# Reshaping a minibinder against a cyanobacterial GFA family protein

A leucine sits in a loop near the end of the target chain, with several binder side chains gathered around it. The target is a GFA family protein from Cyanophyceae, possibly one domain of it, and the binder is a helical minibinder of 94 residues. Every structure and every change in binding described here is a computed prediction, not a measurement.

Target sequence: MIGGCLCGAVRYRVTGEPKAIAHCHCRICQRSSGAAFVTWATYAPEQVEWTQGKLKIFASSENADRGFCPNCGTPIAFFTFENRSDRRELSEIDLTVCSLDRPDSLAPQFHIWTSSQRKWIHLHDLLPHHPEDA

Starting design: GRREELVKKLEELLKDPAFRKILSEAVKEAGGDPEEFLKKLKKNEKQLAEFLEWLEEVQEAFREALEKGDEEMIEYILTIMASNVRYVRYKLSQ

Computed backbone of the complex, before any changes:
Amino acid sequence: MIGGCLCGAVRYRVTGEPKAIAHCHCRICQRSSGAAFVTWATYAPEQVEWTQGKLKIFASSENADRGFCPNCGTPIAFFTFENRSDRRELSEIDLTVCSLDRPDSLAPQFHIWTSSQRKWIHLHDLLPHHPEDA
Amino acid sequence: GRREELVKKLEELLKDPAFRKILSEAVKEAGGDPEEFLKKLKKNEKQLAEFLEWLEEVQEAFREALEKGDEEMIEYILTIMASNVRYVRYKLSQ
Repeated sequence: MIGGCLCGAVRYRVTGEPKAIAHCHCRICQRSSGAAFVTWATYAPEQVEWTQGKLKIFASSENADRGFCPNCGTPIAFFTFENRSDRRELSEIDLTVCSLDRPDSLAPQFHIWTSSQRKWIHLHDLLPHHPEDA
Repeated sequence: GRREELVKKLEELLKDPAFRKILSEAVKEAGGDPEEFLKKLKKNEKQLAEFLEWLEEVQEAFREALEKGDEEMIEYILTIMASNVRYVRYKLSQ
């Protein structure tokens, strides 16, 4: 599958199946995107190839970086790191499902961080809800 | 024990022929074999418990969709079941 930002400056390719596909309702996802929740597909780093351009990075926490297009601002990636001694090691890459060229190719499996879900969001999608992480 | 009780609940749930059929279709769409998937699931108490809890809610919605002839809801149920089967198969491989 291939995807990228709104303006076309950043492109990527993913291979194989994601580890998980979830709607995240956490406050950081809400603020960073301006959306009520963000749909992520979780991949191992080797499943993701950056084919054009380079993301701008914001270190949103000690173990997480958020990547977005430096030209149009499209949120694309969430990078999860594990601490190893005095170095961070990339362990997972989450990609915004809606940055895929064919986002309907993936179906979400559950909601996470529903403890922070907006009170005016009412969903009848039969998906499991996790107040925190799955 | 607890795992055997959960296995019995799963087998009871699958006595519904229409529900058994749609779950089998979902496993095939997820790239799995229905008999192999159920065999592996029954051996993992945590995954079995979580998947069963969700399946009970899905079965209720599926029966309602069948009664109403709601083909769009039936197709949607197949889609989310296949997606969740992919997730469970991943967790079973860990």

That leucine is target L126, part of the loop from D125 to P128, which faces binder helices 4 and 5. Helix 5 also runs past target A107 and Q109 toward the strand residues F110, A20 and K19. Each mutant is built on the running best, initially the starting design, and compared with it. Replacements always refer to the binder.

## A30N, A61R, I77F and R86T

Binder A61 in helix 4 and I77 in helix 5 both rest against target L126. R86 grazes target E17 and Q109, while A30 in helix 2 has no lasting contact.

What these replacements do, in the prediction, is reduce binding sharply. The mutant has no reliable placement on the target and is dropped. Two larger side chains may crowd L126, although no single replacement can be blamed.

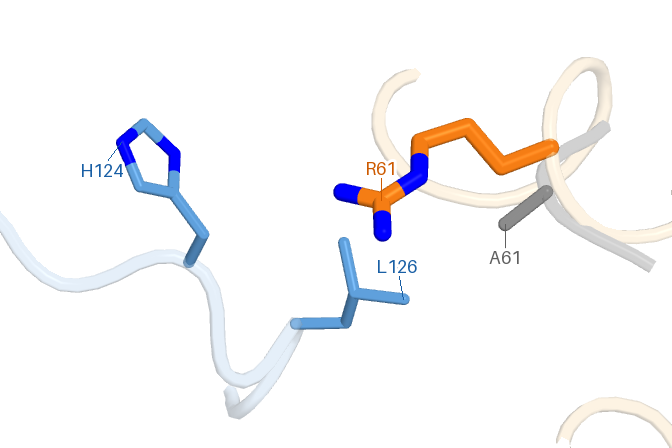
Binder A61R near target H124 and L126, with the old side chain in gray, the new one in orange and target residues in blue. Each close-up shows one of several predicted models, with close polar atoms joined by dashes; the discussion ignores those that don't recur across predictions.

## W54A and S83G

Binder W54 in helix 4 lies against target P128 and hydrogen-bonds to the L126 backbone. S83 in helix 5 touches target A107, hydrogen-bonds to its backbone, and uses its own backbone to bond with Q109.

This pair is probably far looser than the running best, by prediction, and is discarded. No convincing complex forms. Losing an aromatic ring and a hydroxyl could explain this, and glycine also tends to destabilize helices.

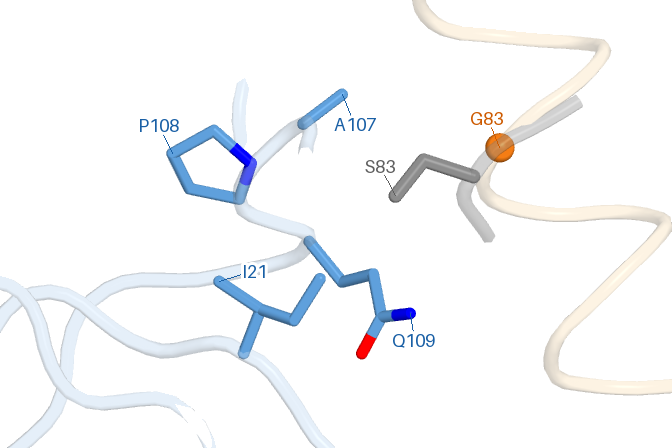
Binder S83G beside target A107, P108 and Q109.

## I80K, N84Y, R86Q and Y87Q

All four positions lie in helix 5. I80 contacts target L126 and L127, N84 touches Q109 and bonds to its backbone, R86 brushes E17 and Q109, and Y87 covers A20, Q109 and F110.

The takeaway is that predicted binding deteriorates greatly, so the running best stays. The binder's position becomes uncertain. A charge against two leucines and the loss of the broad Y87 ring are both plausible causes.

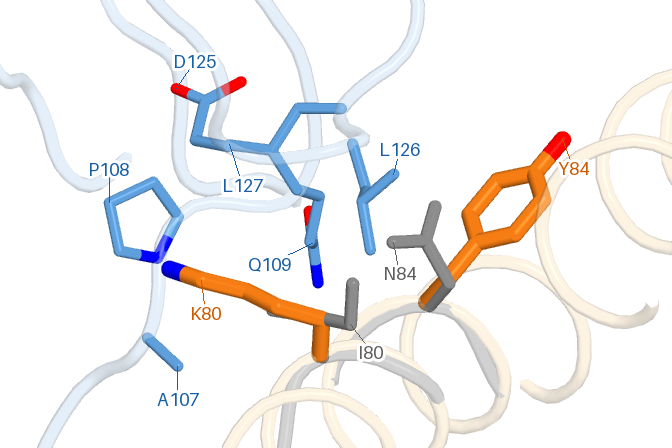
Binder I80K and N84Y, laid onto the earlier design's pose, near target Q109, L126 and L127.

## N84Q

Binder N84 lies against target Q109 and hydrogen-bonds to its backbone. Glutamine offers the same amide on a side chain one carbon longer.

What N84Q does to predicted binding is improve it, and this mutant becomes the running best. Q84 makes the same contacts as before, so they do not explain the gain. The extra reach, or glutamine's greater preference for helices, may help.

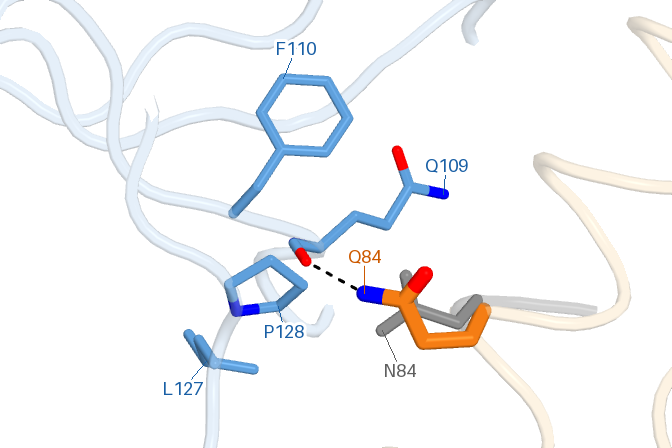
Binder N84Q among target Q109, F110, L127 and P128.

## M73E and Q84L

Binder M73 in helix 5 just reaches target L126, while Q84 holds the Q109 backbone.

The calculation returns severely impaired binding, and neither replacement is kept. No dependable pose emerges. Leucine cannot make the amide's hydrogen bond, and E73 may bring negative charge close to target D125, but these effects are not separated.

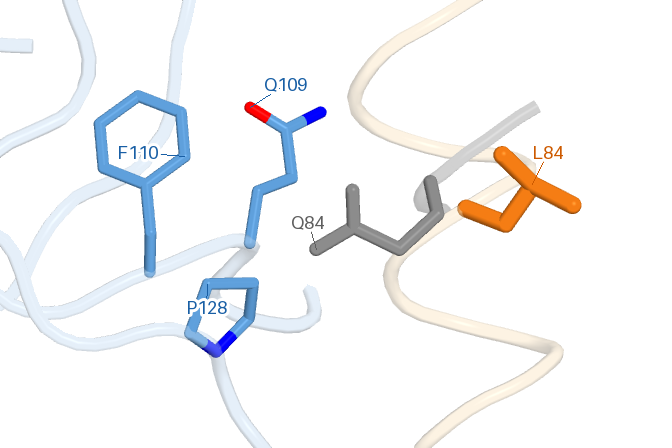
Binder Q84L, laid onto the earlier design's pose, near target Q109, F110 and P128.

## K9E

Binder K9, in helix 1, makes no persistent contact with the target.

With K9E present, the binder's hold is expected to stay about the same, and K9 is retained. E9 also stays clear of the target, which probably explains why reversing the charge matters so little.

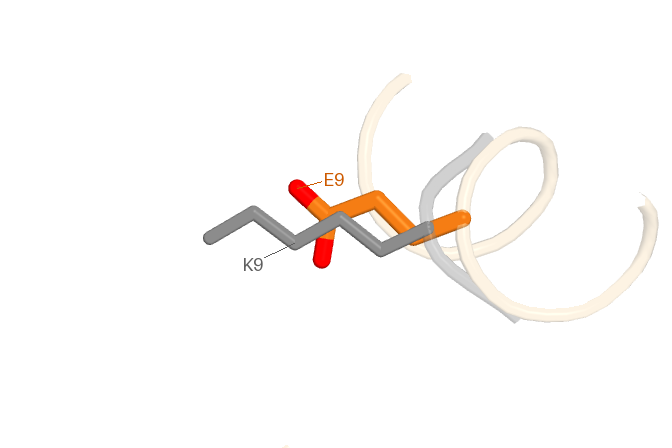
Binder K9E, with no target residue close enough to be drawn.

## W54Y, A61G, I77L and Q84I

Binder W54 engages target P128 and the L126 backbone, A61 and I77 flank L126, and Q84 bonds to Q109.

What this set does is greatly reduce predicted binding, and it is set aside. Y54 and I84 still touch P128 and Q109 respectively, but lose their hydrogen bonds. G61 leaves the target, L77 only skims L126, and even unchanged I80 loses that leucine. The weakened enclosure of L126 is a likely contributor.

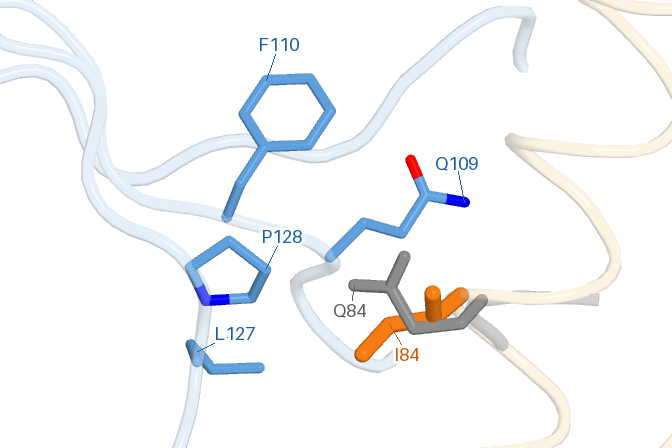
Binder Q84I among target Q109, F110, L127 and P128.

## E57T and T79Y

Binder E57 in helix 4 has no stable contact, and T79 in helix 5 only grazes target A107.

This mutant is modelled as probably tighter than the running best, and it takes over. Y79 lies against A107 and hydrogen-bonds to the backbone of target D104, while binder S83 gains another bond to Q109. T57 still makes no steady contact. The tyrosine's longer reach is the more visible explanation, but the two replacements are not tested apart.

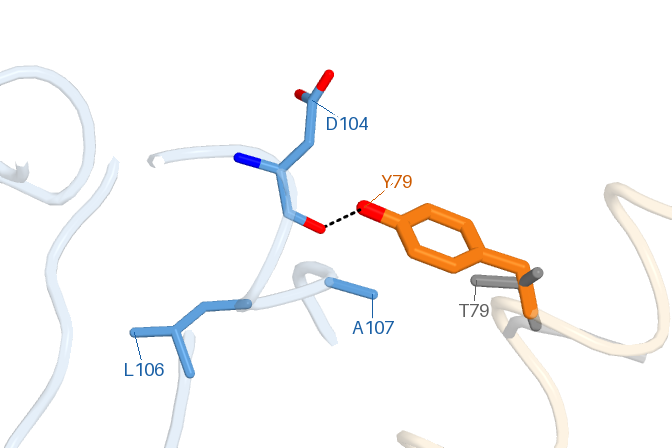
Binder T79Y beside target D104, L106 and A107.

## R86K and Y90F

In the running best, binder R86 now forms a salt bridge with target E17. Y90, a turn further along helix 5, lies against target K19.

The takeaway here is that predicted binding holds steady, and the pair is not adopted. K86 keeps the salt bridge and packs against E17, while F90 still meets K19. The positive charge and the aromatic ring are both preserved, which is probably enough.

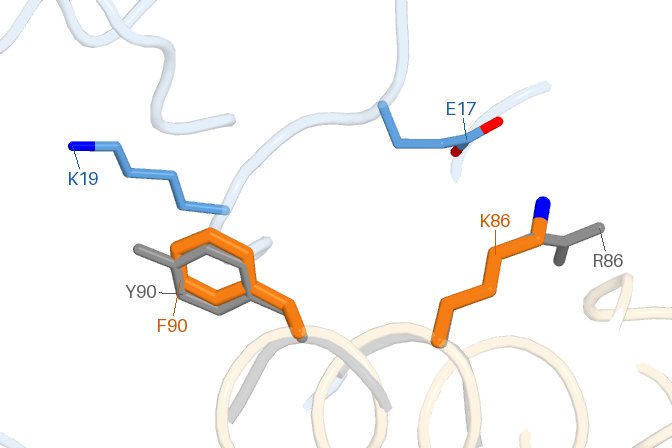
Binder R86K and Y90F with target E17 and K19.

## S83E and Y90W

Binder S83 sits against target A107, hydrogen-bonding to both it and Q109. Y90 contacts target K19.

What this mutant does to computed binding is reduce it drastically, so it is dropped. It finds no trustworthy pose. A long, charged glutamate may not fit where serine approaches the backbone so closely, though the larger W90 could also interfere.

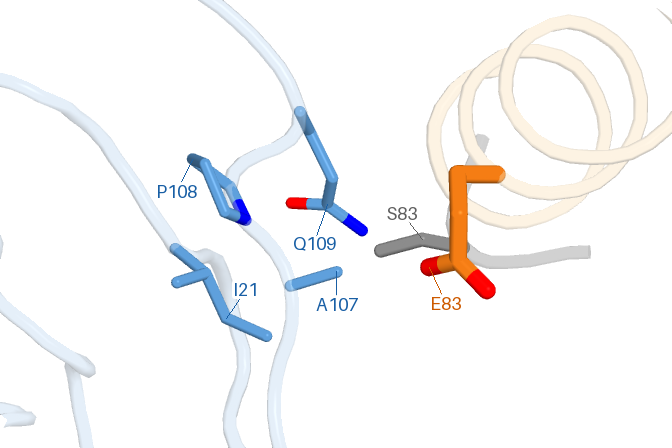
Binder S83E beside target I21, A107, P108 and Q109.

## I80V

Binder I80 spans target L126 and L127. Valine is similarly branched but has one carbon fewer.

The calculation gives strongly impaired binding for I80V, and isoleucine stays. V80 touches L127 but no longer L126. Because nothing else is replaced, the loss belongs to this position, which apparently needs enough nonpolar reach to cover both leucines.

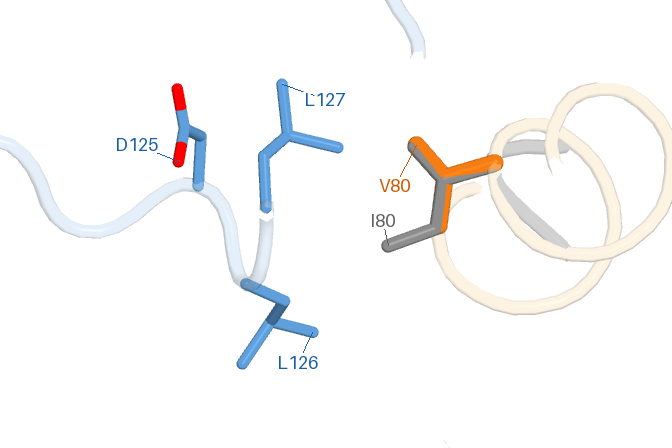
Binder I80V next to target D125, L126 and L127.

## A61S, Y76D, I80G and Y90W

Binder A61 touches target L126, I80 touches both leucines, and Y90 meets K19. Y76 in helix 5 lies on target D125 and bonds to its backbone.

With these replacements, the binder's hold is expected to loosen greatly, and none is kept. No credible complex is found. Glycine removes even more of I80 than valine does, and D76 would face another aspartate, so several causes are likely.

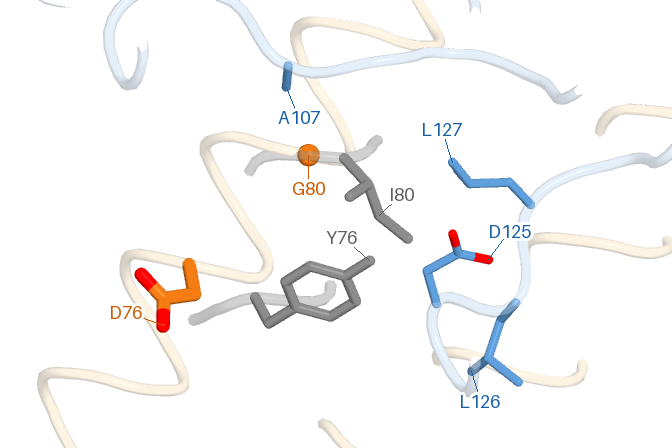
Binder I80G and Y76D near target D125, L126 and L127.

## S83A and R86D

Binder S83 hydrogen-bonds to target A107 and Q109, and R86 pairs with target E17.

What the pair does is cut predicted binding sharply, leaving the running best in place. A83 still touches A107 and keeps its backbone bond to Q109, but the hydroxyl's bonds vanish. D86 loses the salt bridge and only brushes Q109. Binder Y79 also lets go of D104, although Q84 gains contact with P128. The lost polar links and possible repulsion from E17 may both contribute.

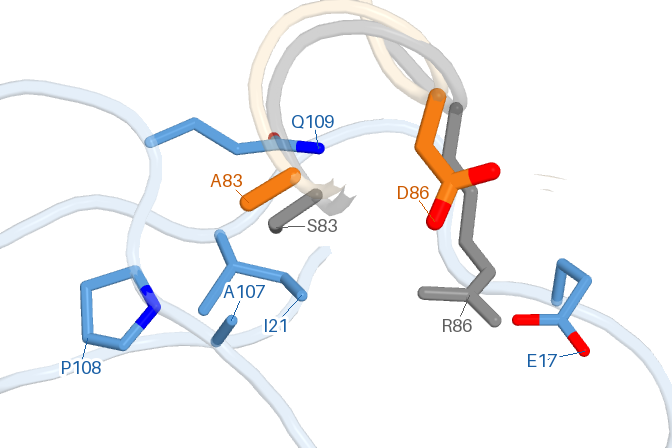
Binder S83A and R86D with target E17, A107 and Q109.

## Y90F

Binder Y90 rests against target K19, and this time its hydroxyl is removed without any other change.

Y90F is probably indistinguishable from the running best in predicted binding, so tyrosine remains. F90 makes the same contact, suggesting that the ring does the work against the lysine.

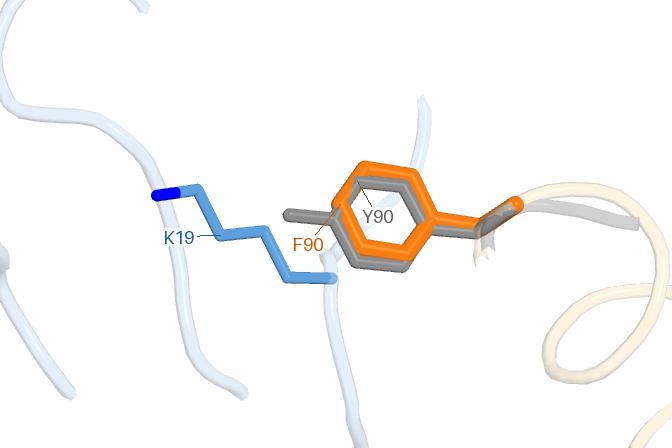
Binder Y90F against target K19.

## Y79L and Q84F

Binder Y79 touches target A107 and bonds to the D104 backbone. Q84 touches target Q109 and bonds to its backbone.

The takeaway is a large deterioration in predicted binding, and the mutant is discarded. L79 keeps A107 and F84 contacts Q109 and P128, but both hydrogen bonds disappear and the binder shifts. Nonpolar contact seems a poor substitute for at least one of these bonds.

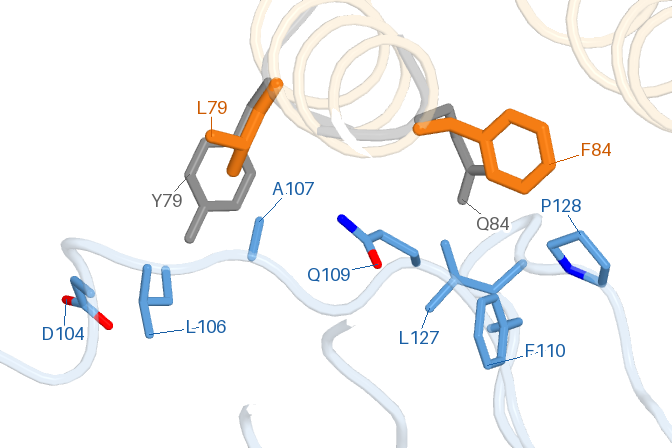
Binder Q84F and Y79L with target D104, A107, Q109 and P128.

## Y76H and Y90N

Binder Y76 lies against target D125 and bonds to its backbone, while Y90 covers target K19.

What this mutant does to modelled binding is reduce it greatly, and it is not carried forward. H76 preserves both interactions, but N90 only skims target P18 and K19. Binder Y79 loses its D104 bond and S83 one bond to Q109, while I77 and Q84 pick up contacts with L126 and P128 respectively. Losing the ring at 90 may unsettle helix 5, though H76 could share responsibility.

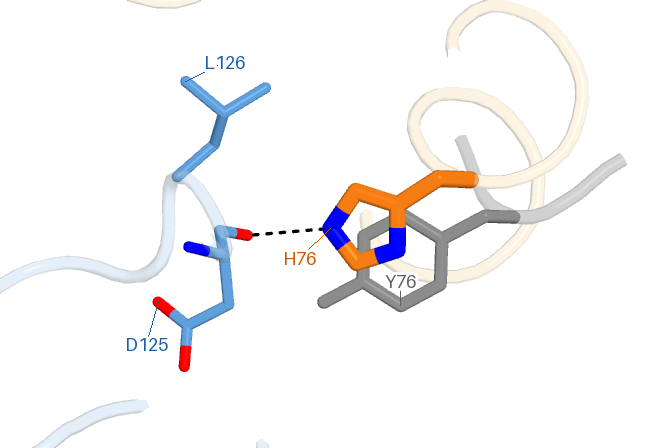
Binder Y76H beside target D125 and L126.

## E25Q, W54F, M73K and R86K

Binder E25 in helix 2 has no regular target contact. W54 engages target P128 and the L126 backbone, M73 grazes L126, and R86 pairs with E17.

The calculation returns improved binding, and this mutant becomes the running best. F54 keeps P128 without the hydrogen bond, K73 still grazes L126, K86 keeps the salt bridge, and Q25 remains out of contact. Binder T57 now packs against L126, while Q84 stops packing against Q109. A smaller ring at 54 may let helix 4 settle closer, and the added positive charge may suit the site's acidic residues, but no replacement can be credited alone.

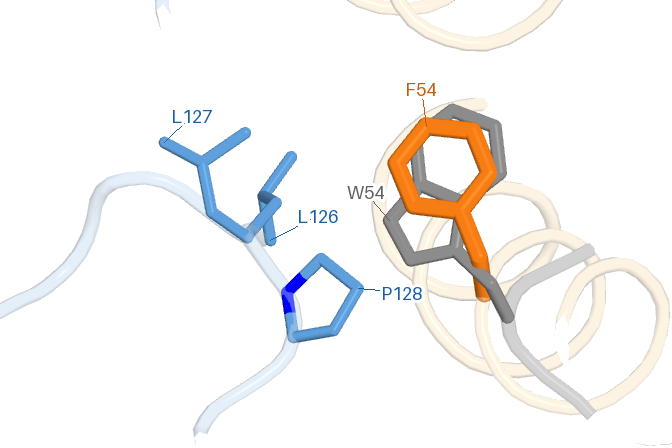
Binder W54F beside target L126, L127 and P128.

## The resulting design

The best design overall carries E25Q, W54F, E57T, M73K, T79Y, N84Q and R86K. Its interface is confidently modelled, and it is predicted to bind far better than the starting design.

Final sequence: GRREELVKKLEELLKDPAFRKILSQAVKEAGGDPEEFLKKLKKNEKQLAEFLEFLETVQEAFREALEKGDEEKIEYILYIMASQVKYVRYKLSQ

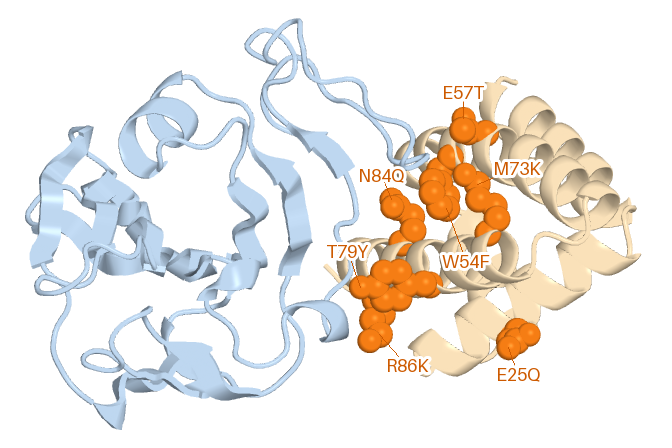
The whole final complex, with the target in pale blue, the binder in pale orange and the side chains that differ from the start as orange spheres.

## What this target wants from a binder

Around target L126, L127 and P128, the predictions favor a close, largely nonpolar fit. Binder I80 is the clearest case, since even valine falls well short. Small T57 and A61 also meet L126, and a ring at 54 covers P128 without needing tryptophan's hydrogen bond.

Along helix 5, they favor side chains that can hydrogen-bond to the target backbone: Y76 for D125, Y79 for D104 and a compact S83 for A107, with the serine also bonding to Q109. Glutamine is preferred to asparagine at 84, although it is not among the final design's firm contacts. Further along, the favored arrangement has arginine or lysine at 86 for target E17, Y87 over A20, Q109 and F110, and tyrosine or phenylalanine at 90 against K19.

The predictions argue against shortening I80. They also discourage hydrophobic replacements at 84, removing the hydroxyl at 83, and acidic residues at 73, 76, 83 or 86, though these warnings all come from mutants with several replacements.